Nanobody variants against a Pseudomonas ABM domain-containing protein

The site on this target, an ABM domain-containing protein from Pseudomonas, spans helix, loop and strand, and mixes nonpolar side chains with polar and charged ones. Covering such a surface means displacing its water, which is favorable for hydrocarbon but costly for any polar group left without a partner.

Target sequence: MSSTASNSIRIRAAQGRADELGEHLNQLLATLRQAPGCLGYELRRDHLDPQRWSVHGQWRSAAEMQAHFNLPAAQGFIDLLARRLACALDFDH

Starting nanobody (VHH): QLQLVESGGGLVQAGGSMRLSCAASRNADITYVGWHRQAPGKQRELVAKIFRGTISYADSVKGRFTISRDNTKNTVYLQMNSLKVEDTAVYYCAAVTSRGWRMYWGQGTQVTVSS

Folding the sequences together gives this model.
């Protein structure tokens, strides 16, 4: 299958830090978009719950997505938890 | 809920050694485990971590501290050698599970290094 691949991450901001989380996510995504095979990342704020952000990535292939997703992306998102900008992450894949 | 309990802290003379333990309340598939510390009036900082098998340390503790993990006992350790007064802090264990990707924190253990 010559299919592109996609990933989705939902991030819950720590109390009072949703706007700050969005700024840091934009910075993180600017770096992550440079990964080989990345076709783009979208960042959206949940309109029903403004404490939630979602990140959607598109990739040329599943293998390239998996290589990136396994380490560089996960490290960046764990740093958001460690800095207490986010309190929860949900990875879809 | 995952609970983390630190132990092993106390008073130690500069140049001495101490081993901290962090026991997890249940068997959980852990993707990240780390030690963080907070000195009075300072922000909490990373000391050492294991992330997907990769170990790394803050520059201030490289060569002196060793993080290790015993999966059979759901326990992570921090061996601290050549302790300095500036290592005085409350040490916190943190972990992220492979499912749900939430960070759990222990309540901390005090380490006091006297000169």
């Amino acid at each position: 299958m010559s299919s592109t691949a996609s990933n989705s991450i939902r991030i819950r901001a720590a109390q009072g830090r949703a706007d700050e989380l969005g700024e840091h996510l934009n910075q993180l995504l600017a770096t992550l978009r440079q990964a080989p095979g990345c076709l783009g990342y979208e960042l959206r704020r949940d309109h029903l719950d403004p404490q939630r952000w979602s990140v959607h990535g598109q990739w040329r292939s599943a293998a390239e997505m998996q290589a990136h997703f396994n380490l560089p992306a996960a490290q960046g998102f764990i740093d958001l938890l460690a800095r207490r900008l986010a309190c929860a992450l949900d990875f879809d894949h | 809920q995952l609970q983390l309990v630190e132990s092993g802290g106390g008073l130690v003379q500069a140049g001495g050694s101490m081993r901290l333990s962090c026991a997890a309340s249940r068997n959980a598939d852990i993707t990240y485990v780390g030690w963080h510390r907070q000195a009075p009036g300072k922000q909490r900082e990373l000391v050492a971590k294991i992330f997907r098998g990769t170990i790394s340390y803050a520059d201030s503790v490289k060569g002196r501290f060793t993080i290790s993990r015993d999966n059979t006992k759901n326990t992570v350790y921090l061996q601290m050698n050549s302790l300095k007064v500036e290592d005085t802090a409350v040490y916190y264990c943190a972990a992220v599970t492979s499912r749900g990707w939430r960070m759990y924190w222990g309540q901390g253990t005090q380490v006091t290094v006297s000169s």

All structures and binding effects here are computed estimates, presumably reasonable, and none is measured. Numbering is sequential along each chain rather than by an antibody scheme. The starting design has no reliably modelled position on the target.

Variant 1. Grafting Arg52 to Tyr onto the starting design is predicted to loosen its grip on the target. The substitution trades a flexible cation in the binder's CDR2 loop for a neutral aromatic ring. Neither version settles into a dependable pose, so contacts cannot explain the difference. Arg52 stays.

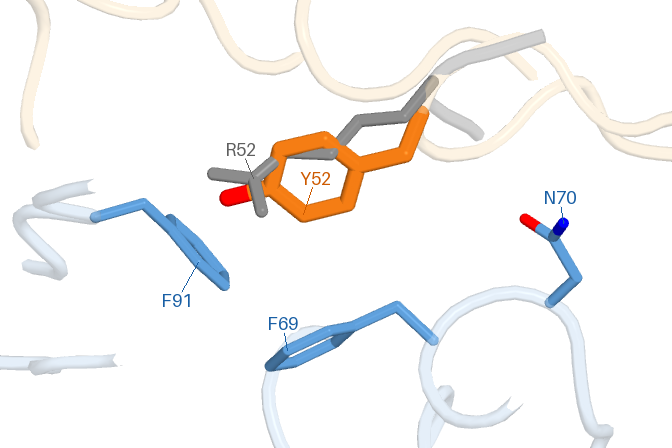
Arg52 to Tyr, with the old binder laid onto the new pose, showing the old side chain in gray, the new one in orange and target Phe69, Asn70 and Phe91 in blue. Only one of the repeated predictions is pictured each time, with dashes for its possible hydrogen bonds; the text follows the consensus of the predictions, so the two can differ.

Variant 2. Gly100 to Arg probably improves binding, and the predicted gain is large. The binder now takes a defined position, in which this CDR3 residue lies against target Asp90 and forms a salt bridge with it. Glycine has no side chain to offer that strand carboxylate, so arginine plausibly helps anchor the loop. Arg100 is carried forward.

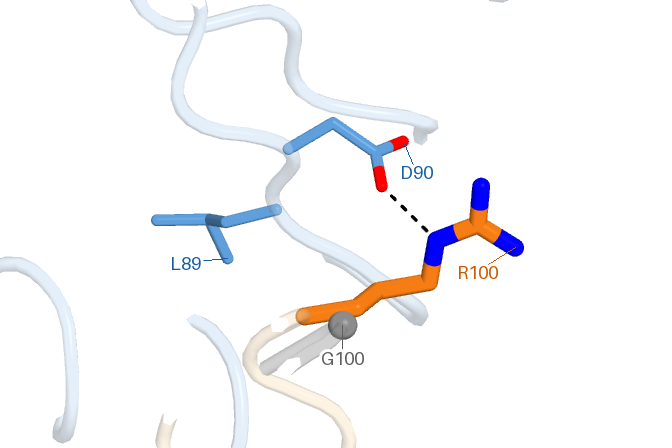
Gly100 to Arg, beside target Leu89 and Asp90.

Variant 3. Flag on Met103 to Asn: possible large loss of predicted affinity. In CDR3, methionine rests on target Leu81 and Ala82. Asparagine still touches Leu81, hydrogen-bonds to its backbone and pairs backbone to backbone with target Cys87, but leaves Ala82. Binder His36 and Arg44 pick up target Ala82 and Arg84 respectively, while binder Lys49 loses its hydrogen bond to target Gln75 and Arg100 its packing against target Asp90. The new polar bonds apparently cannot replace nonpolar cover of the helix. Met103 stays.

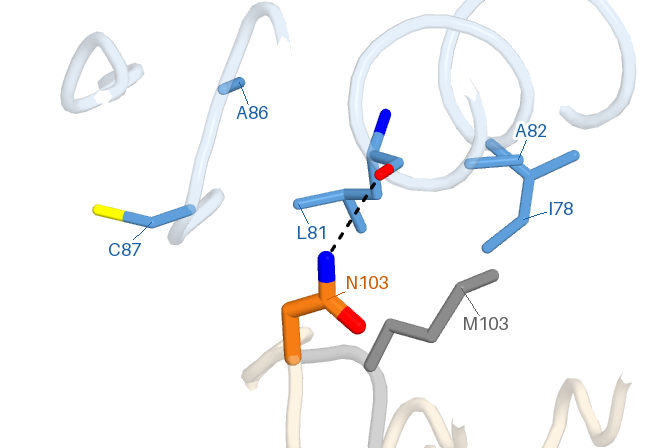
Met103 to Asn, with target Leu81, Ala82 and Cys87.

Variant 4. Val96 to Trp together with Arg100 to Asn is expected to weaken binding greatly. Beforehand, CDR3 Val96 sits against target Ile78 and Leu81, and Arg100 pairs with target Asp90; afterward, the binder cannot be placed reliably. Crowding by the indole ring and loss of the salt bridge are both plausible causes, which this variant does not separate. Neither substitution is kept.

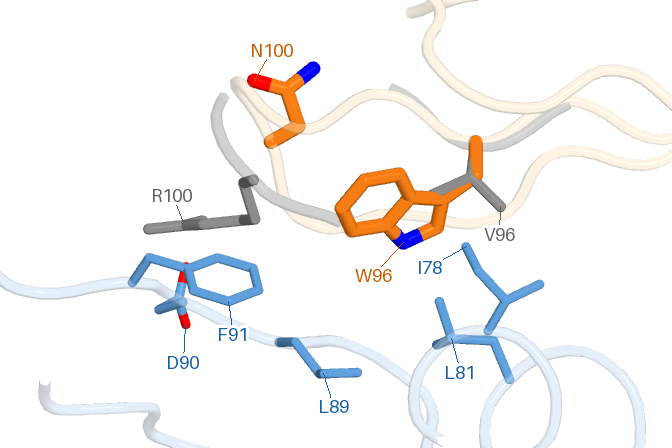
Val96 to Trp and Arg100 to Asn, laid onto the earlier design's pose, with target Ile78, Leu81 and Asp90.

Variant 5. With Arg100 to Tyr, the modelled association with the target seems to deteriorate. Tyrosine spreads along target Ala88, Leu89 and Asp90 but cannot form a salt bridge, and binder Lys49 loses its bond to target Gln75. Wider contact with the strand appears to be worth less than arginine's pairing with Asp90. Arg100 stays.

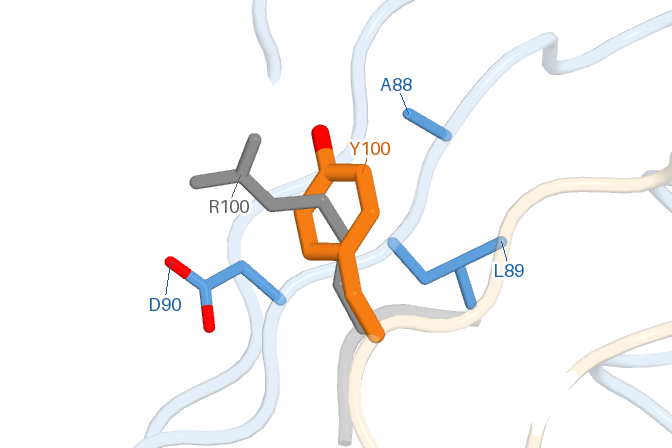
Arg100 to Tyr, along target Ala88, Leu89 and Asp90.

Variant 6. Incorporating Tyr32 to Trp and Val96 to Ala is predicted to reduce affinity sharply. Binder Tyr32, in CDR1, and Val96 both touch target Ile78, with the valine also reaching Leu81. Once one grows and the other shrinks, no trustworthy pose remains. The fit around Ile78 may be spoiled by either change, and both are dropped.

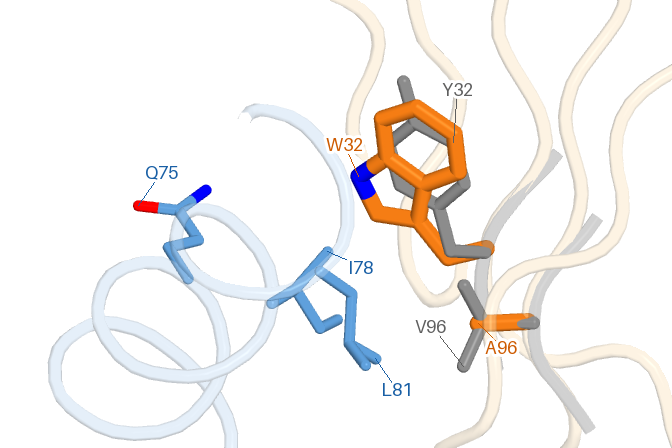
Tyr32 to Trp and Val96 to Ala, with target Gln75, Ile78 and Leu81.

Variant 7. Grafting Trp101 to Val onto the best design so far greatly loosens its computed grip. This CDR3 tryptophan spans target Phe77 and Ile78 in the helix and Phe91 in the strand. Valine keeps the backbone hydrogen bond with target Leu89 but touches only Leu89 and Phe91. Binder Val96 also leaves target Leu81, and Arg100 parts from target Asp90. New contacts from binder Arg52 to the target's Asn70 backbone, and from binder Trp105 to target Arg84, do not compensate. The large ring likely seats CDR3 across helix and strand, and it is retained.

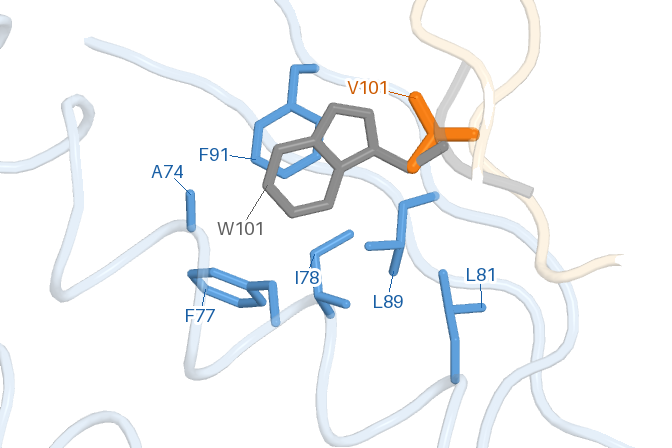
Trp101 to Val, among target Phe77, Ile78, Leu89 and Phe91.

Variant 8. Phe51 to Leu with Arg52 to Leu probably improves binding, according to the prediction. In CDR2, Leu51 keeps the phenylalanine's contacts with target Ala74, Gln75 and Ile78 and adds Leu71. Leu52 gives up arginine's hydrogen bond to the target's Phe69 backbone and lies against Asn70 and Leu71, while binder Thr54 also reaches Leu71. Better cover of that nonpolar helix residue may explain the gain, though neither substitution can be credited alone. Both are carried forward.

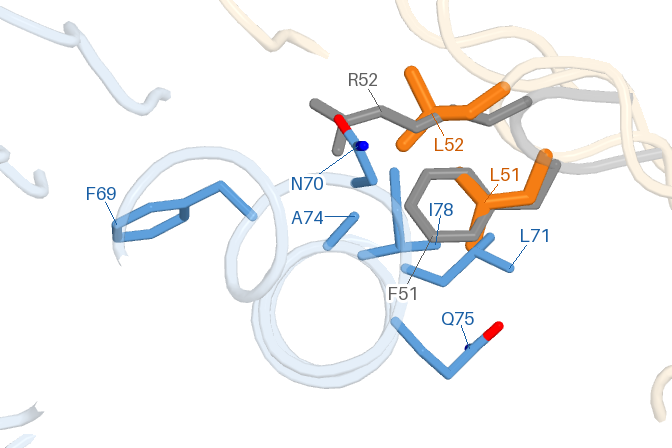
Phe51 to Leu and Arg52 to Leu, with target Phe69, Asn70, Leu71, Ala74, Gln75 and Ile78.

Variant 9. Flag on Arg100 to Glu: possible loss of predicted affinity. The packing and salt bridge with target Asp90 disappear, and glutamate finds no lasting contact of its own. A carboxylate would be expected to avoid a neighboring aspartate. Arg100 stays.

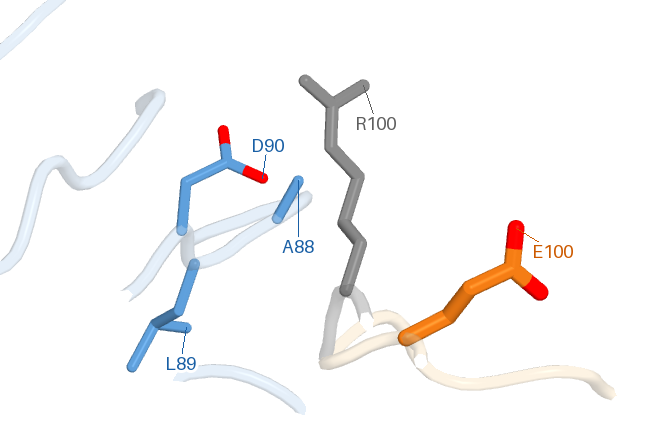
Arg100 to Glu, with target Ala88, Leu89 and Asp90.

Variant 10. Thr31 to Tyr with Arg102 to Met is expected to weaken binding substantially. In CDR1, Thr31 has no persistent target contact, and tyrosine only grazes target Ala74. In CDR3, methionine rests on target Ala88 as arginine does. Binder Val96 loses touch with target Leu81, which hints at a shifted fit, but these small changes neither explain so large a loss nor assign it to one substitution. The pair is dropped.

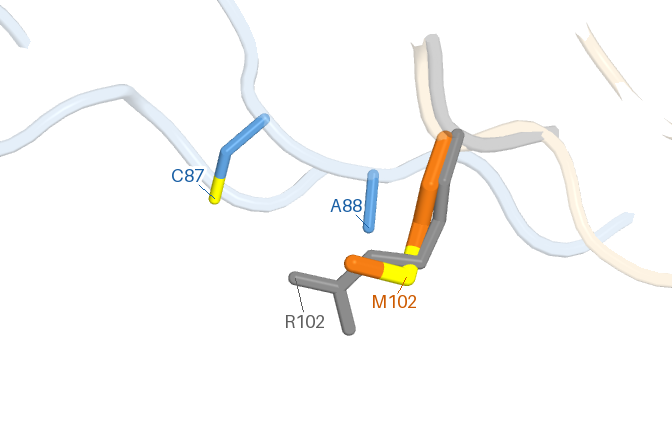
Arg102 to Met, beside target Cys87 and Ala88.

Variant 11. With Val96 to Phe, the modelled association seems to deteriorate severely. Valine fits against target Ile78 and Leu81, whereas the phenylalanine version has no credible docked arrangement. Both side chains are nonpolar, so size or shape is the likely problem. Val96 stays.

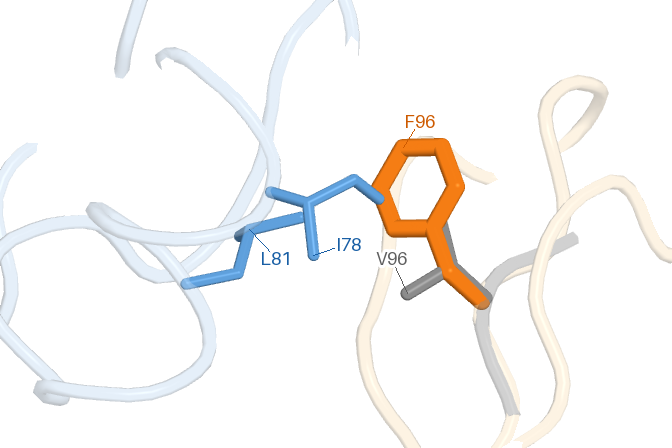
Val96 to Phe, laid onto the earlier design's pose, with target Ile78 and Leu81.

Variant 12. Incorporating Val96 to Trp will, by prediction, greatly reduce affinity. The defined pose is lost again, along with valine's packing on target Ile78 and Leu81. Tryptophan, paired with another substitution in variant 4, is thus damaging by itself, consistent with too little room for a ring against this helix. Val96 stays.

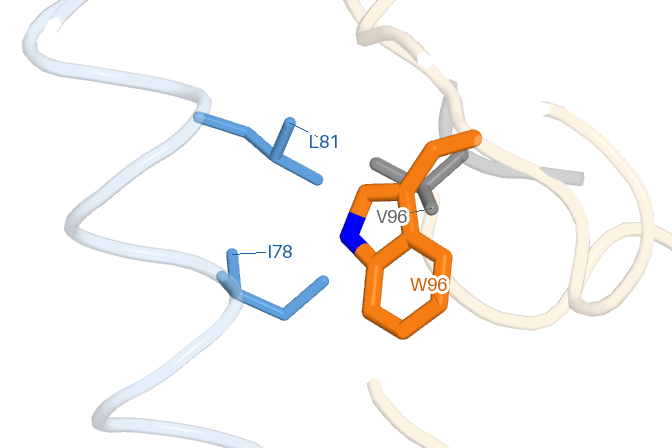
Val96 to Trp, laid onto the earlier design's pose, with target Ile78 and Leu81.

Variant 13. Grafting Leu52 to His and Val96 to Trp onto the best design so far is predicted to loosen its grip greatly. Leucine's contacts with target Asn70 and Leu71, and valine's with Ile78 and Leu81, give way to an uncertain placement. Trp96 alone suffices for such a loss, so little can be inferred about histidine. Neither is kept.

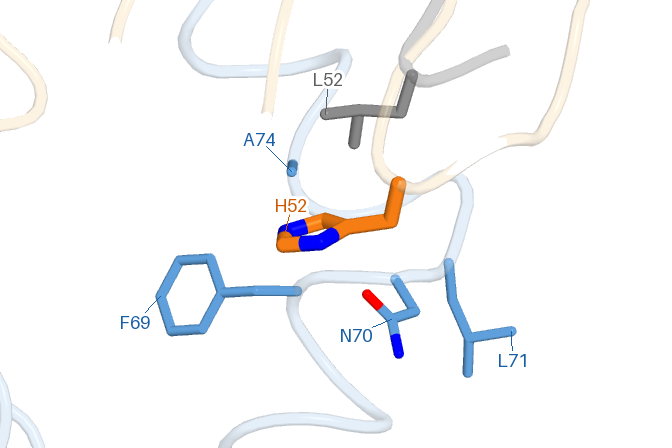
Leu52 to His, with target Phe69, Asn70, Leu71 and Ala74.

Variant 14. Tyr32 to His with Arg100 to Tyr probably impairs binding, by a large computed margin. His32 still touches target Ile78, and Tyr100 meets target Asp90 without a salt bridge. Binder Lys49 loses its bond to target Gln75, and Trp101 slips off target Phe77. Tyr100 alone costs less in variant 5, suggesting that the smaller, more polar histidine adds harm, although the CDR2 background differs. Both are dropped.

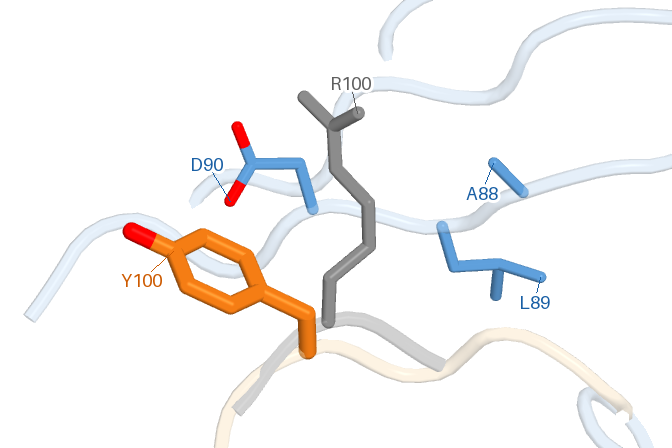
Arg100 to Tyr, with target Ala88, Leu89 and Asp90.

Variant 15. Flag on Arg100 to Lys: possible drop in predicted affinity. Lysine preserves both the packing and the salt bridge with target Asp90, so the contacts do not explain the loss. Arginine's flat guanidinium group can engage a carboxylate more extensively than lysine's amine, which may matter beyond charge alone. Arg100 stays.

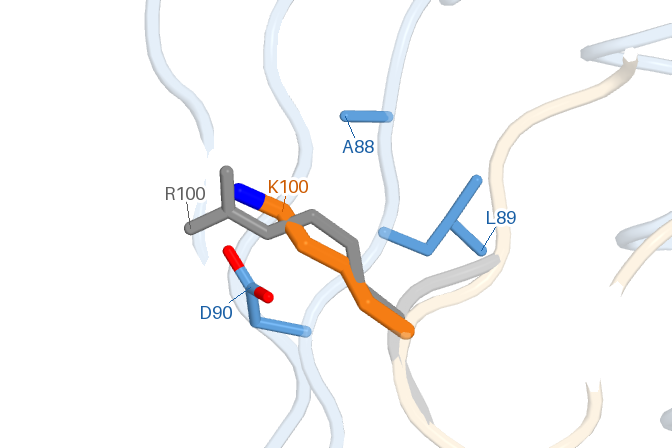
Arg100 to Lys, with target Ala88, Leu89 and Asp90.

Variant 16. Leu51 to Lys is expected to weaken binding greatly. Leucine covers target Leu71, Ala74, Gln75 and Ile78, while the lysine version has no convincing pose. Burying a charge on this largely nonpolar helical patch, with no acidic partner among those residues, is presumably too costly. Leu51 stays.

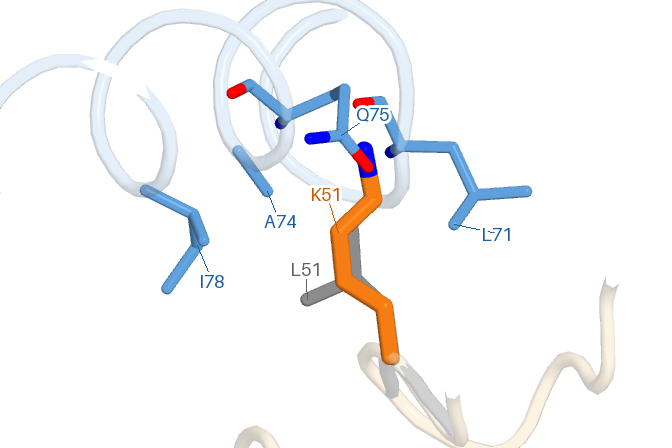
Leu51 to Lys, laid onto the earlier design's pose, with target Leu71, Ala74, Gln75 and Ile78.

Variant 17. With Arg102 to Ile, the modelled association seems to improve. Both residues rest on target Ala88, so the contacts leave the gain unexplained. Beta-branched isoleucine favors an extended backbone and might steady the neighboring hydrogen bond between binder Trp101 and target Leu89; the methionine of variant 10 lacks that branching. Ile102 is kept.

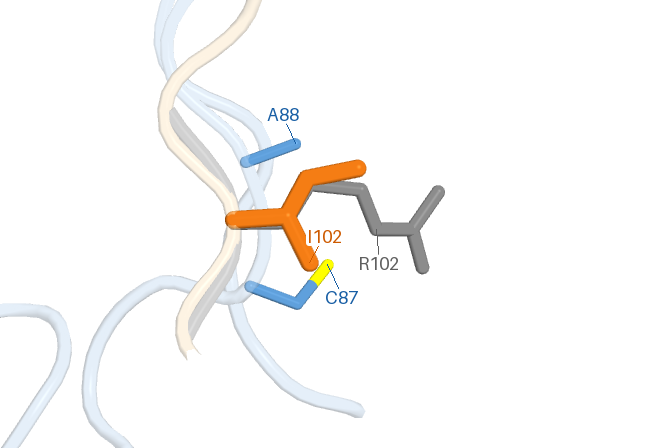
Arg102 to Ile, beside target Cys87 and Ala88.

The overall best design is variant 17, which combines Phe51 to Leu, Arg52 to Leu, Gly100 to Arg and Arg102 to Ile. Its interface is confidently modelled, and its predicted binding is far better than that of the start.

Final sequence: QLQLVESGGGLVQAGGSMRLSCAASRNADITYVGWHRQAPGKQRELVAKILLGTISYADSVKGRFTISRDNTKNTVYLQMNSLKVEDTAVYYCAAVTSRRWIMYWGQGTQVTVSS

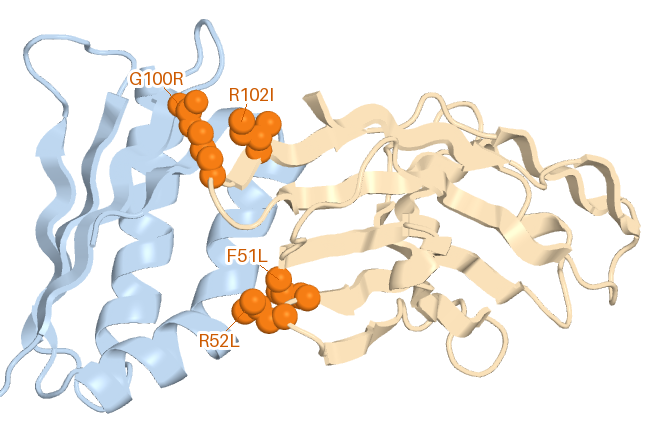
The whole final complex, with the target in pale blue, the binder in pale orange and side chains that differ from the start as orange spheres.

The predictions favor a binder that covers the target's helical face with fitted nonpolar side chains while pairing with the adjacent strand. Binder Trp101 does both, touching target Ala74, Phe77, Ile78, Leu81, Leu89 and Phe91 and bonding to the Leu89 backbone. Around it, the preferred residues are a compact Val96 on target Ile78 and Leu81, a flexible Met103 on target Leu81 and Ala82, and an aromatic Tyr32 on target Ile78. In CDR2, Leu51 and Leu52 are favored as a pair, and Lys49 hydrogen-bonds to target Gln75. Along the strand, the predictions prefer Ile102 on target Ala88 and specifically arginine at binder position 100, opposite target Asp90.

On the binder, they argue against aromatic bulk at 96, lysine at 51, a small residue at 101, a short polar one at 103, and replacing Arg100 even with another cation. Added contacts or hydrogen bonds do not appear to pay when they displace this core packing or the salt bridge.